Researcher: The target is ribosome hibernation promoting factor, a bacterial protein. Where does the minibinder sit on it?

Target sequence: MNIQITSRKFKAKDSLKDYIYAEVGALDRLNDGINDIEVILSFENLKDSTKIAEIILPIPGKVLTAKENSDDFKKSVSAAVTKIEKQLSKIKTKVVDGKRSDRVERAAVSEEPPVVSPEEEEEEE

Starting binder: PKNDQRIFIRALDYVPGLDADEVLEAYNIFAGNVARRQRRLGRELSDDEKFSVAMRAIRAVKAANQ

Structure prediction before any mutation:
């Protein structure tokens, strides 16, 4: 897994980079399809010290994004990671729920035909 | 305000290597110096004058932290 950090108009300190690597790196445990993650750090408003962290996470079939702002880049990163975790959890939950239904559908090949996807029928070729 | 930020951001392109805290410190110095000079002169500074104030603030912060 590769984490690319882009900081716009400033140099990110090593302590911030290390925080991002740890927080964002933990996402790898939630999905085997994660290869690359992009983290973009920027200022929204210099007067208010508003700091943006955006996470772009491509996975097979879709791209997950989260964008958070706060007065601290570490806070913004953690909030964005939390949003990505929720999105990943919903995808994993759907897959798991579908897998639980598999036991019923597998009993149904006699079994449970009508919504058997075309890919399941490819094997009959 | 948004114009001031744009001018400051352009000045940052000329002085790389500031971290986030240094950028914000320089912005606060720039904004304070613009306001102080405008009050003293009784007029708004031009974009060129603001750019010069921004460059000075950014360079001062970078020099102080090396």
């Amino acid at each position: 897994m590769n984490i690319q950090i882009t900081s716009r108009k400033f140099k990110a300190k090593d302590s911030l980079k290390d925080y991002i690597y740890a927080e964002v790196g933990a996402l790898d445990r939630l999905n085997d399809g994660i290869n690359d993650i992009e983290v973009i750090l920027s200022f929204e408003n210099l007067k208010d010290s508003t700091k943006i962290a955006e996470i772009i996470l491509p996975i097979p079939g879709k791209v997950l994004t989260a964008k958070e702002n706060s007065d601290d880049f570490k806070k913004s990163v953690s909030a964005a990671v939390t949003k990505i975790e929720k999105q990943l959890s919903k995808i994993k939950t759907k897959v798991v729920d579908g897998k639980r239904s598999d036991r019923v559908e597998r009993a149904a090949v006699s079994e449970e035909p009508p919504v058997v996807s075309p890919e399941e029928e490819e094997e009959e070729e | 305000p948004k114009n001031d930020q744009r001018i400051f951001i352009r000045a940052l392109d000329y002085v790389p290597g500031l971290d986030a805290d240094e950028v914000l410190e320089a912005y606060n110095i720039f904004a304070g110096n613009v306001a102080r000079r405008q009050r003293r002169l009784g007029r708004e500074l031009s974009d060129d004058e603001k750019f010069s104030v921004a460059m000075r603030a950014i360079r001062a912060v970078k020099a102080a932290n090396q």

Modeller: The site includes the target's hydrophobic Phe10, Phe43, Leu46 and Phe73, along with Lys47, Ser49 and a loop carrying Lys9, Lys11 and Lys13. Every structure and outcome discussed here is computed, not measured.

Researcher: What do L18Q and D21T do to the binder?

Modeller: Together they rank worse. Binder residue 18 keeps its backbone hydrogen bond to target Lys11, while Thr21 loses Asp21's glancing contacts with target Lys13 and Lys51. Neither substitution can be blamed alone. The starting design remains the parent, the best so far, on which the next step builds.

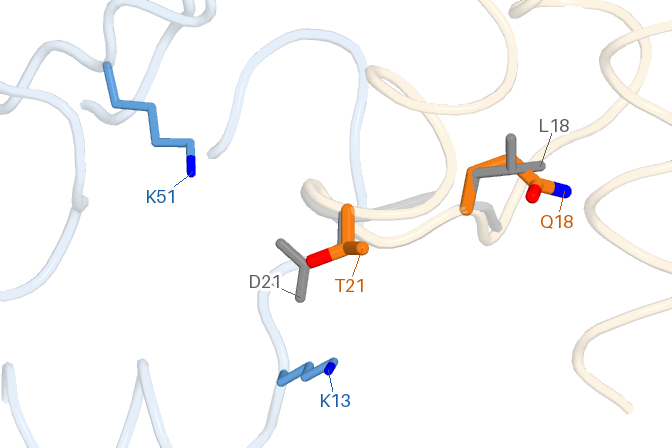
L18Q and D21T, with old side chains gray, new ones orange, and target Lys13 and Lys51 blue. The close-ups each come from a single predicted structure, whose polar contacts are dashed; the text goes by what most predictions agree on, which may be fewer bonds.

Researcher: And P1S with D4Y?

Modeller: That pair is predicted to bind better, and both substitutions carry forward. Neither position, in the opening loop and first helix respectively, touches the target consistently before or after, so contacts don't explain the gain.

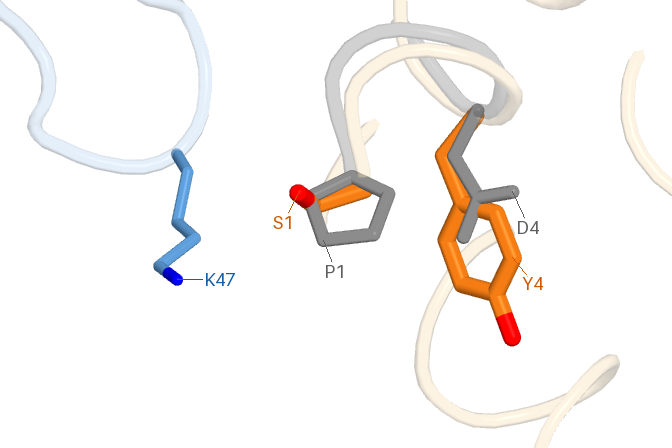
P1S and D4Y, shown with target Lys47.

Researcher: How about D19P with Y27V?

Modeller: This step ranks far worse. In the parent, loop residue Asp19 forms a salt bridge with target Lys13, and Tyr27 in the second helix rests against target Leu46 and Lys47. The variant cannot be placed reliably on the target. Proline may strain the loop, or valine may be too short, but their effects aren't separable.

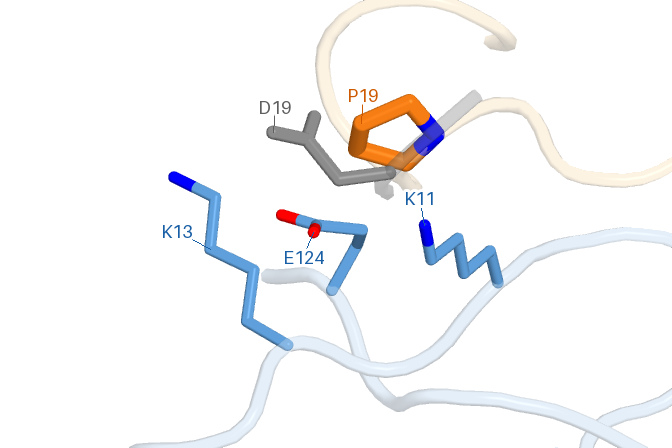
D19P, shown with target Lys11, Lys13 and Glu124.

Researcher: What happens with F8I and L24M?

Modeller: Predicted binding is about the same, so the parent stays. In the first helix, Ile8 only grazes target Leu46, which Phe8 lies against. Met24 in the second helix keeps leucine's contacts with target Phe43, Leu46 and Ser49. The binder shifts position, perhaps accommodating the new shapes.

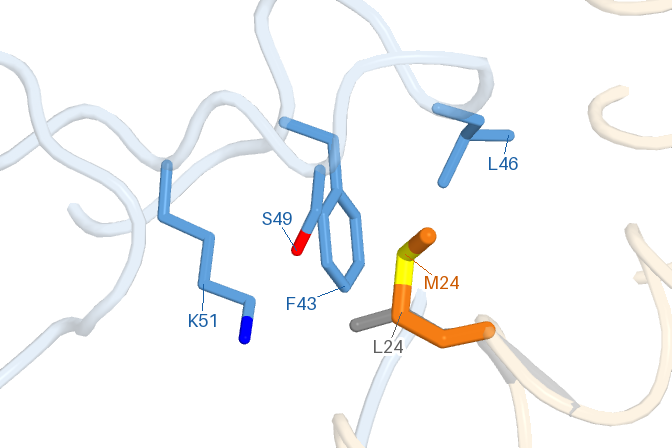
L24M near target Phe43, Leu46 and Ser49, with the old binder overlaid on the new pose.

Researcher: And V23N?

Modeller: It is predicted to destabilize the complex greatly. Val23, in the second helix, contacts target Phe43; asparagine instead hydrogen-bonds to the backbone of target Lys9. Binder Gln5 and Ile9 leave target Leu46 for Asn45 and Phe43 respectively, and binder Ala20 loses target Phe10. A polar group seems to upset this hydrophobic cluster more than its hydrogen bond repays.

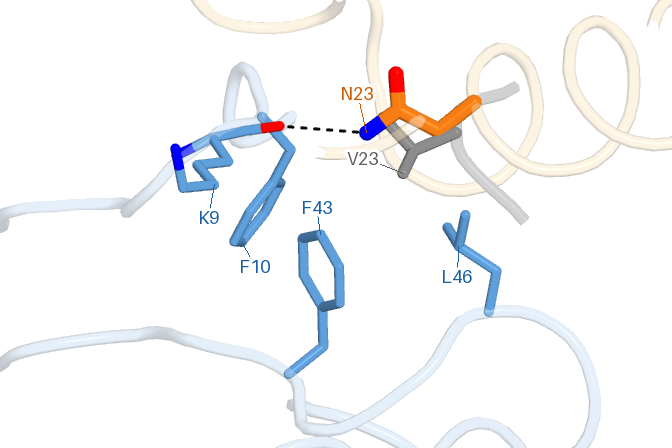
V23N among target Lys9, Phe10, Phe43 and Leu46.

Researcher: What does D13N do in the first helix?

Modeller: The design is predicted to bind worse. The salt bridge to target Lys9 becomes a plain hydrogen bond. Removing the charge also ends a possible repulsion from target Glu124, but the attraction to lysine apparently matters more.

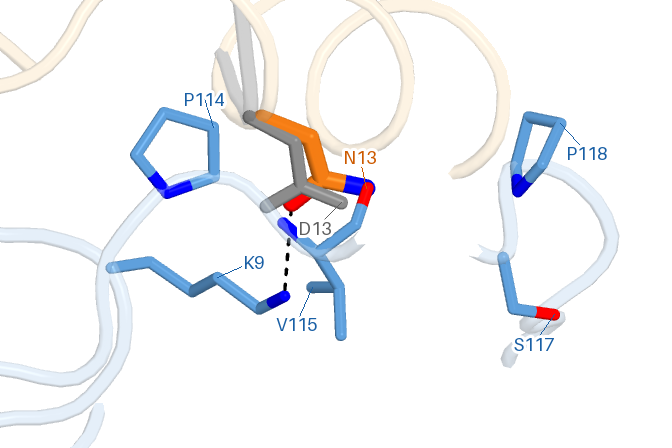
D13N with target Lys9, Pro114 and Pro118, the old binder superimposed on the new pose.

Researcher: What about L18V in the loop?

Modeller: It ranks worse. The backbone hydrogen bond to target Lys11 survives, as it does with glutamine, so the contacts offer no explanation. Leucine may help shape the binder's own loop.

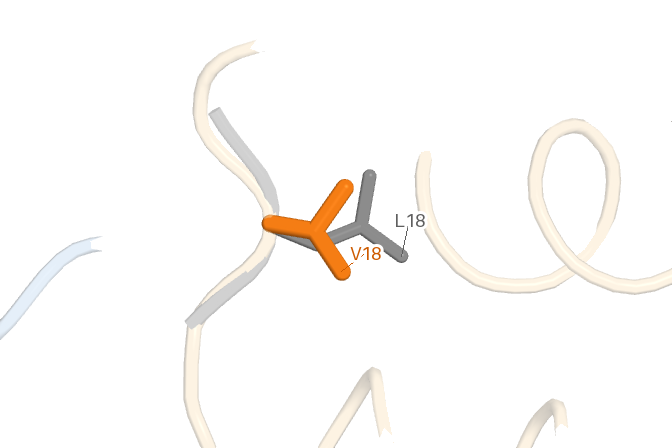
L18V, with no target residue near enough to draw.

Researcher: How does I9Y fare?

Modeller: It is predicted to stabilize the complex, and joins P1S and D4Y in the parent. Like isoleucine, this first-helix tyrosine sits against target Lys9 and Leu46. The partners are unchanged, so the reason is uncertain, though a broad ring may cover them more fully.

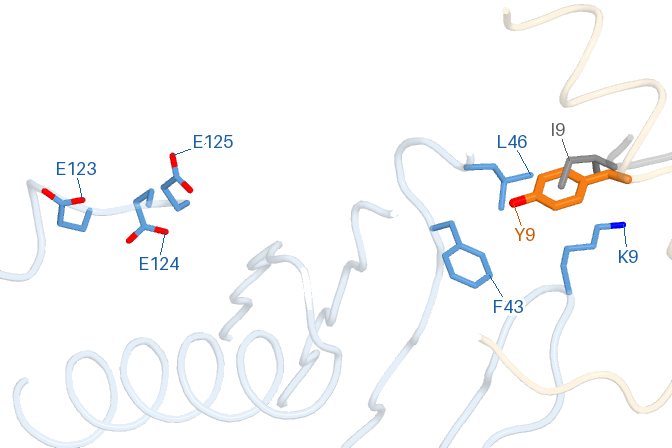
I9Y with target Lys9, Phe43, Leu46 and Glu123 to Glu125.

Researcher: And L12F, on the same helix?

Modeller: That design is predicted to bind far worse. Both side chains touch target Lys9, so no lost partner accounts for the drop. The rigid ring may simply fit poorly in leucine's space.

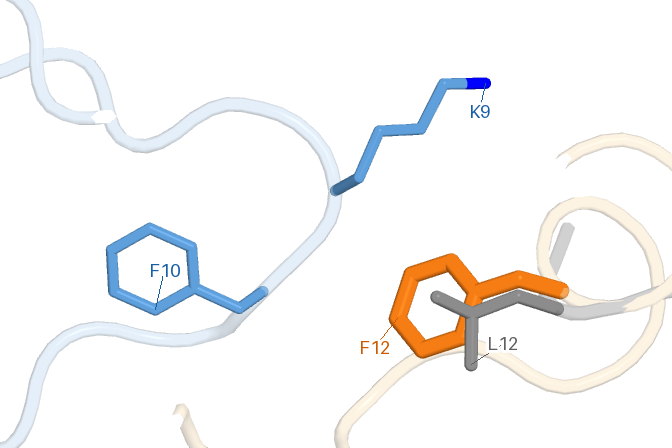
L12F beside target Lys9 and Phe10.

Researcher: What comes of L24F?

Modeller: It ranks worse. Phenylalanine retains target Phe43, Leu46 and Ser49 and reaches Lys51, while binder Tyr9 picks up target Phe43. Extra contacts need not mean a better fit: this spot may prefer an adaptable aliphatic chain, such as leucine or methionine.

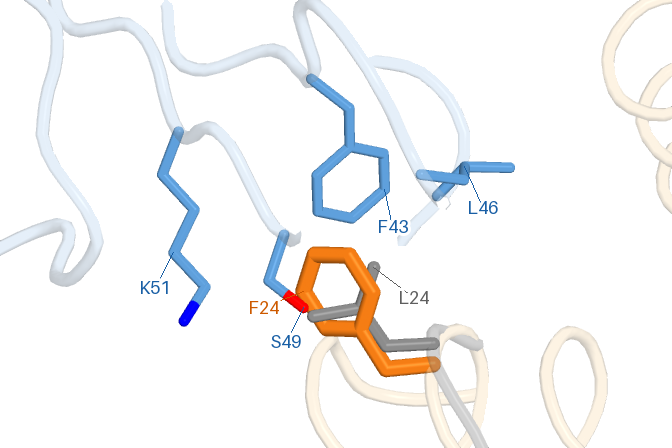
L24F with target Phe43, Leu46, Ser49 and Lys51.

Researcher: What about D13Y together with G17A?

Modeller: The pair is predicted to destabilize the complex. Tyr13 gives up the salt bridge with target Lys9 and lies against target Pro114, Val116 and Pro118. Binder loop residue 17 only brushes target Lys11 either way. Losing the charge is a plausible cause, given D13N, but alanine could contribute.

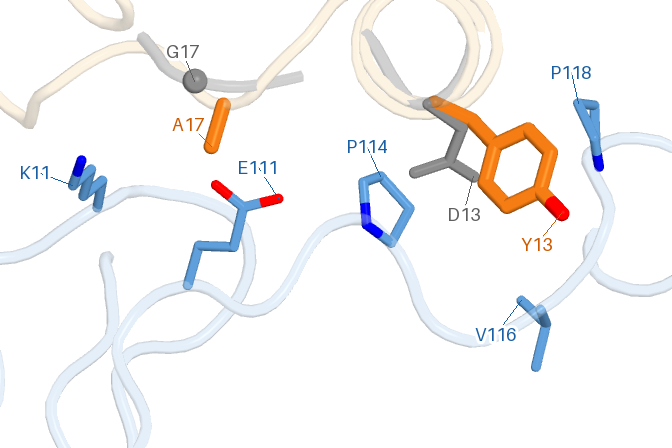
D13Y and G17A with target Lys11, Pro114, Val116 and Pro118, the old binder overlaid on the new pose.

Researcher: And Y27F?

Modeller: It ranks about level and isn't kept. The binder shifts and its Asp13 gains contact with target Pro114, but the ring still meets target Leu46 and Lys47. The hydroxyl appears dispensable.

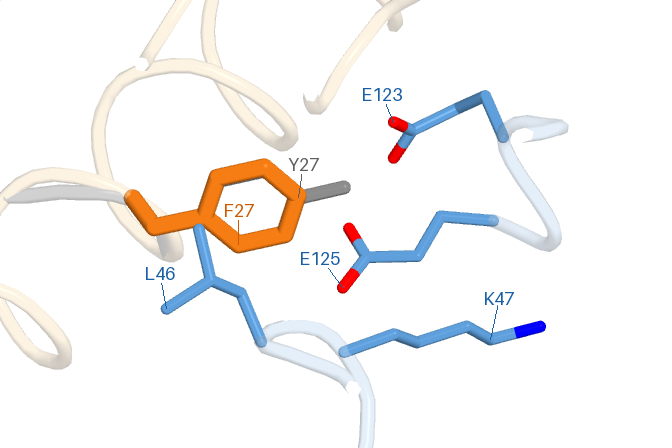
Y27F near target Leu46 and Lys47, with the old binder superimposed on the new pose.

Researcher: How does L24Y compare with the parent?

Modeller: It is predicted to bind far worse. Tyrosine keeps target Leu46 and Ser49 but loses Phe43. Considering L24F too, a ring seems awkward here, and a polar hydroxyl probably adds to the cost.

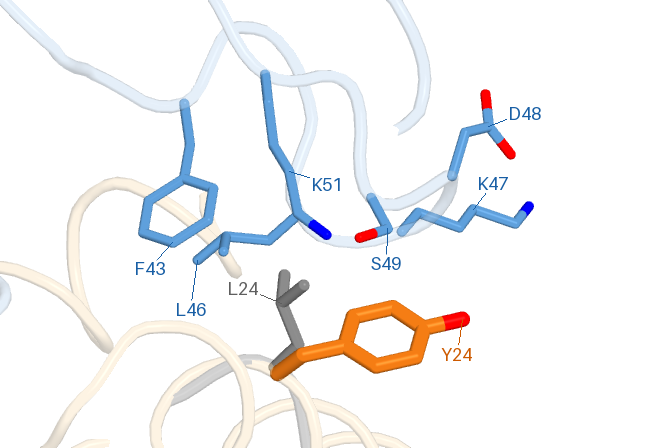
L24Y with target Phe43, Leu46, Ser49 and their neighbours.

Researcher: What does A20P do?

Modeller: It ranks far worse. Ala20, early in the second helix, nestles among target Phe10, Phe43 and Phe73; with proline, no trustworthy arrangement of the complex emerges. Proline is bulkier and lacks a backbone amide hydrogen, so it may crowd those rings or disturb the local backbone.

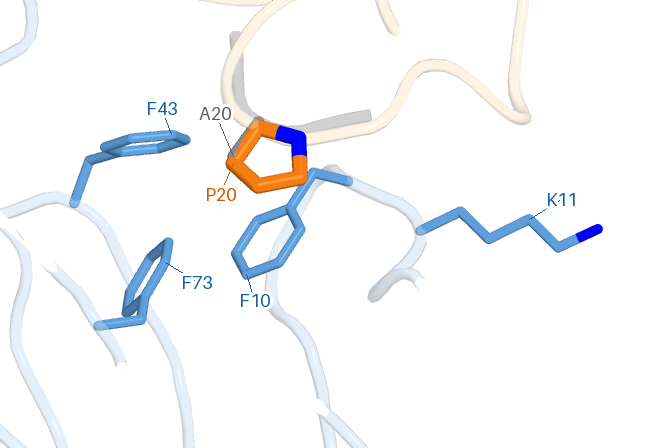
A20P with target Phe10, Lys11, Phe43 and Phe73.

Researcher: And D19R?

Modeller: Arginine is predicted to destabilize the complex. It still touches target Lys13, but the salt bridge is gone, and the positive charges probably repel.

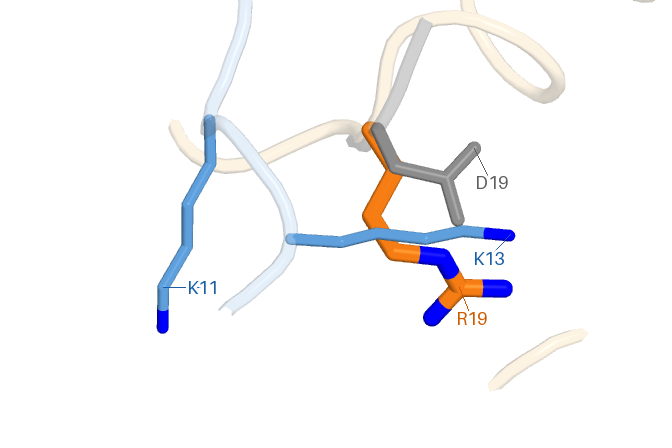
D19R beside target Lys11 and Lys13.

Researcher: What about D19N?

Modeller: Predicted binding is essentially unchanged, and the parent stays. Asparagine keeps contact with target Lys13 without the salt bridge. That suggests arginine's penalty comes from its charge or bulk, rather than from losing the bridge.

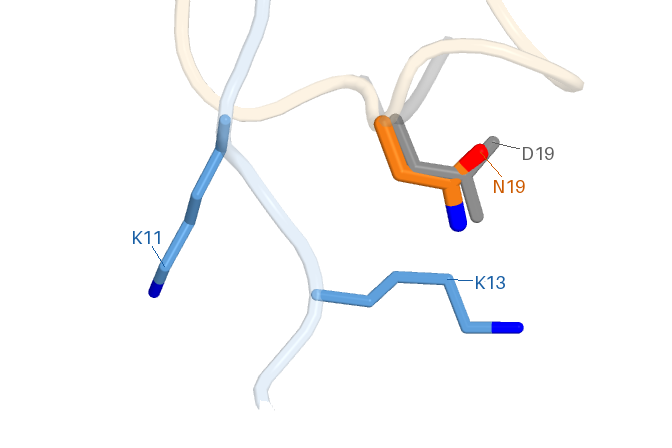
D19N beside target Lys11 and Lys13.

Researcher: Which design is best overall?

Modeller: The one carrying P1S, D4Y and I9Y. It ranks far better than the start, and its interface is predicted with confidence.

Final binder: SKNYQRIFYRALDYVPGLDADEVLEAYNIFAGNVARRQRRLGRELSDDEKFSVAMRAIRAVKAANQ

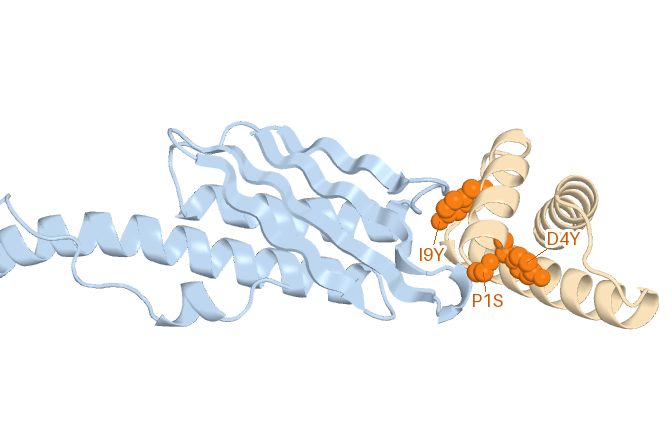
The whole final complex, with the target pale blue, the binder pale orange, and side chains differing from the start as orange spheres.

Researcher: So what does this target want from a binder?

Modeller: The predictions favor a closely fitted hydrophobic face: small Ala20 among the target's phenylalanines, nonpolar Val23 against target Phe43, and aliphatic Leu24 across target Phe43 and Leu46. Binder Phe8, Tyr9 and a ring at 27 surround that same leucine, while binder Gln5 hydrogen-bonds to its backbone.

Along the target's lysine loop, they favor binder Leu12 and a negative charge at 13 beside Lys9, binder Leu18 with its backbone bonded to Lys11, and aspartate or asparagine at 19 beside Lys13. Binder Ser1 and Tyr4 help as a pair, for unclear reasons.

They disfavor proline at binder position 20, a polar amide at 23, aromatic rings at 12 or 24, valine at 18, arginine at 19, and removing the charge at 13.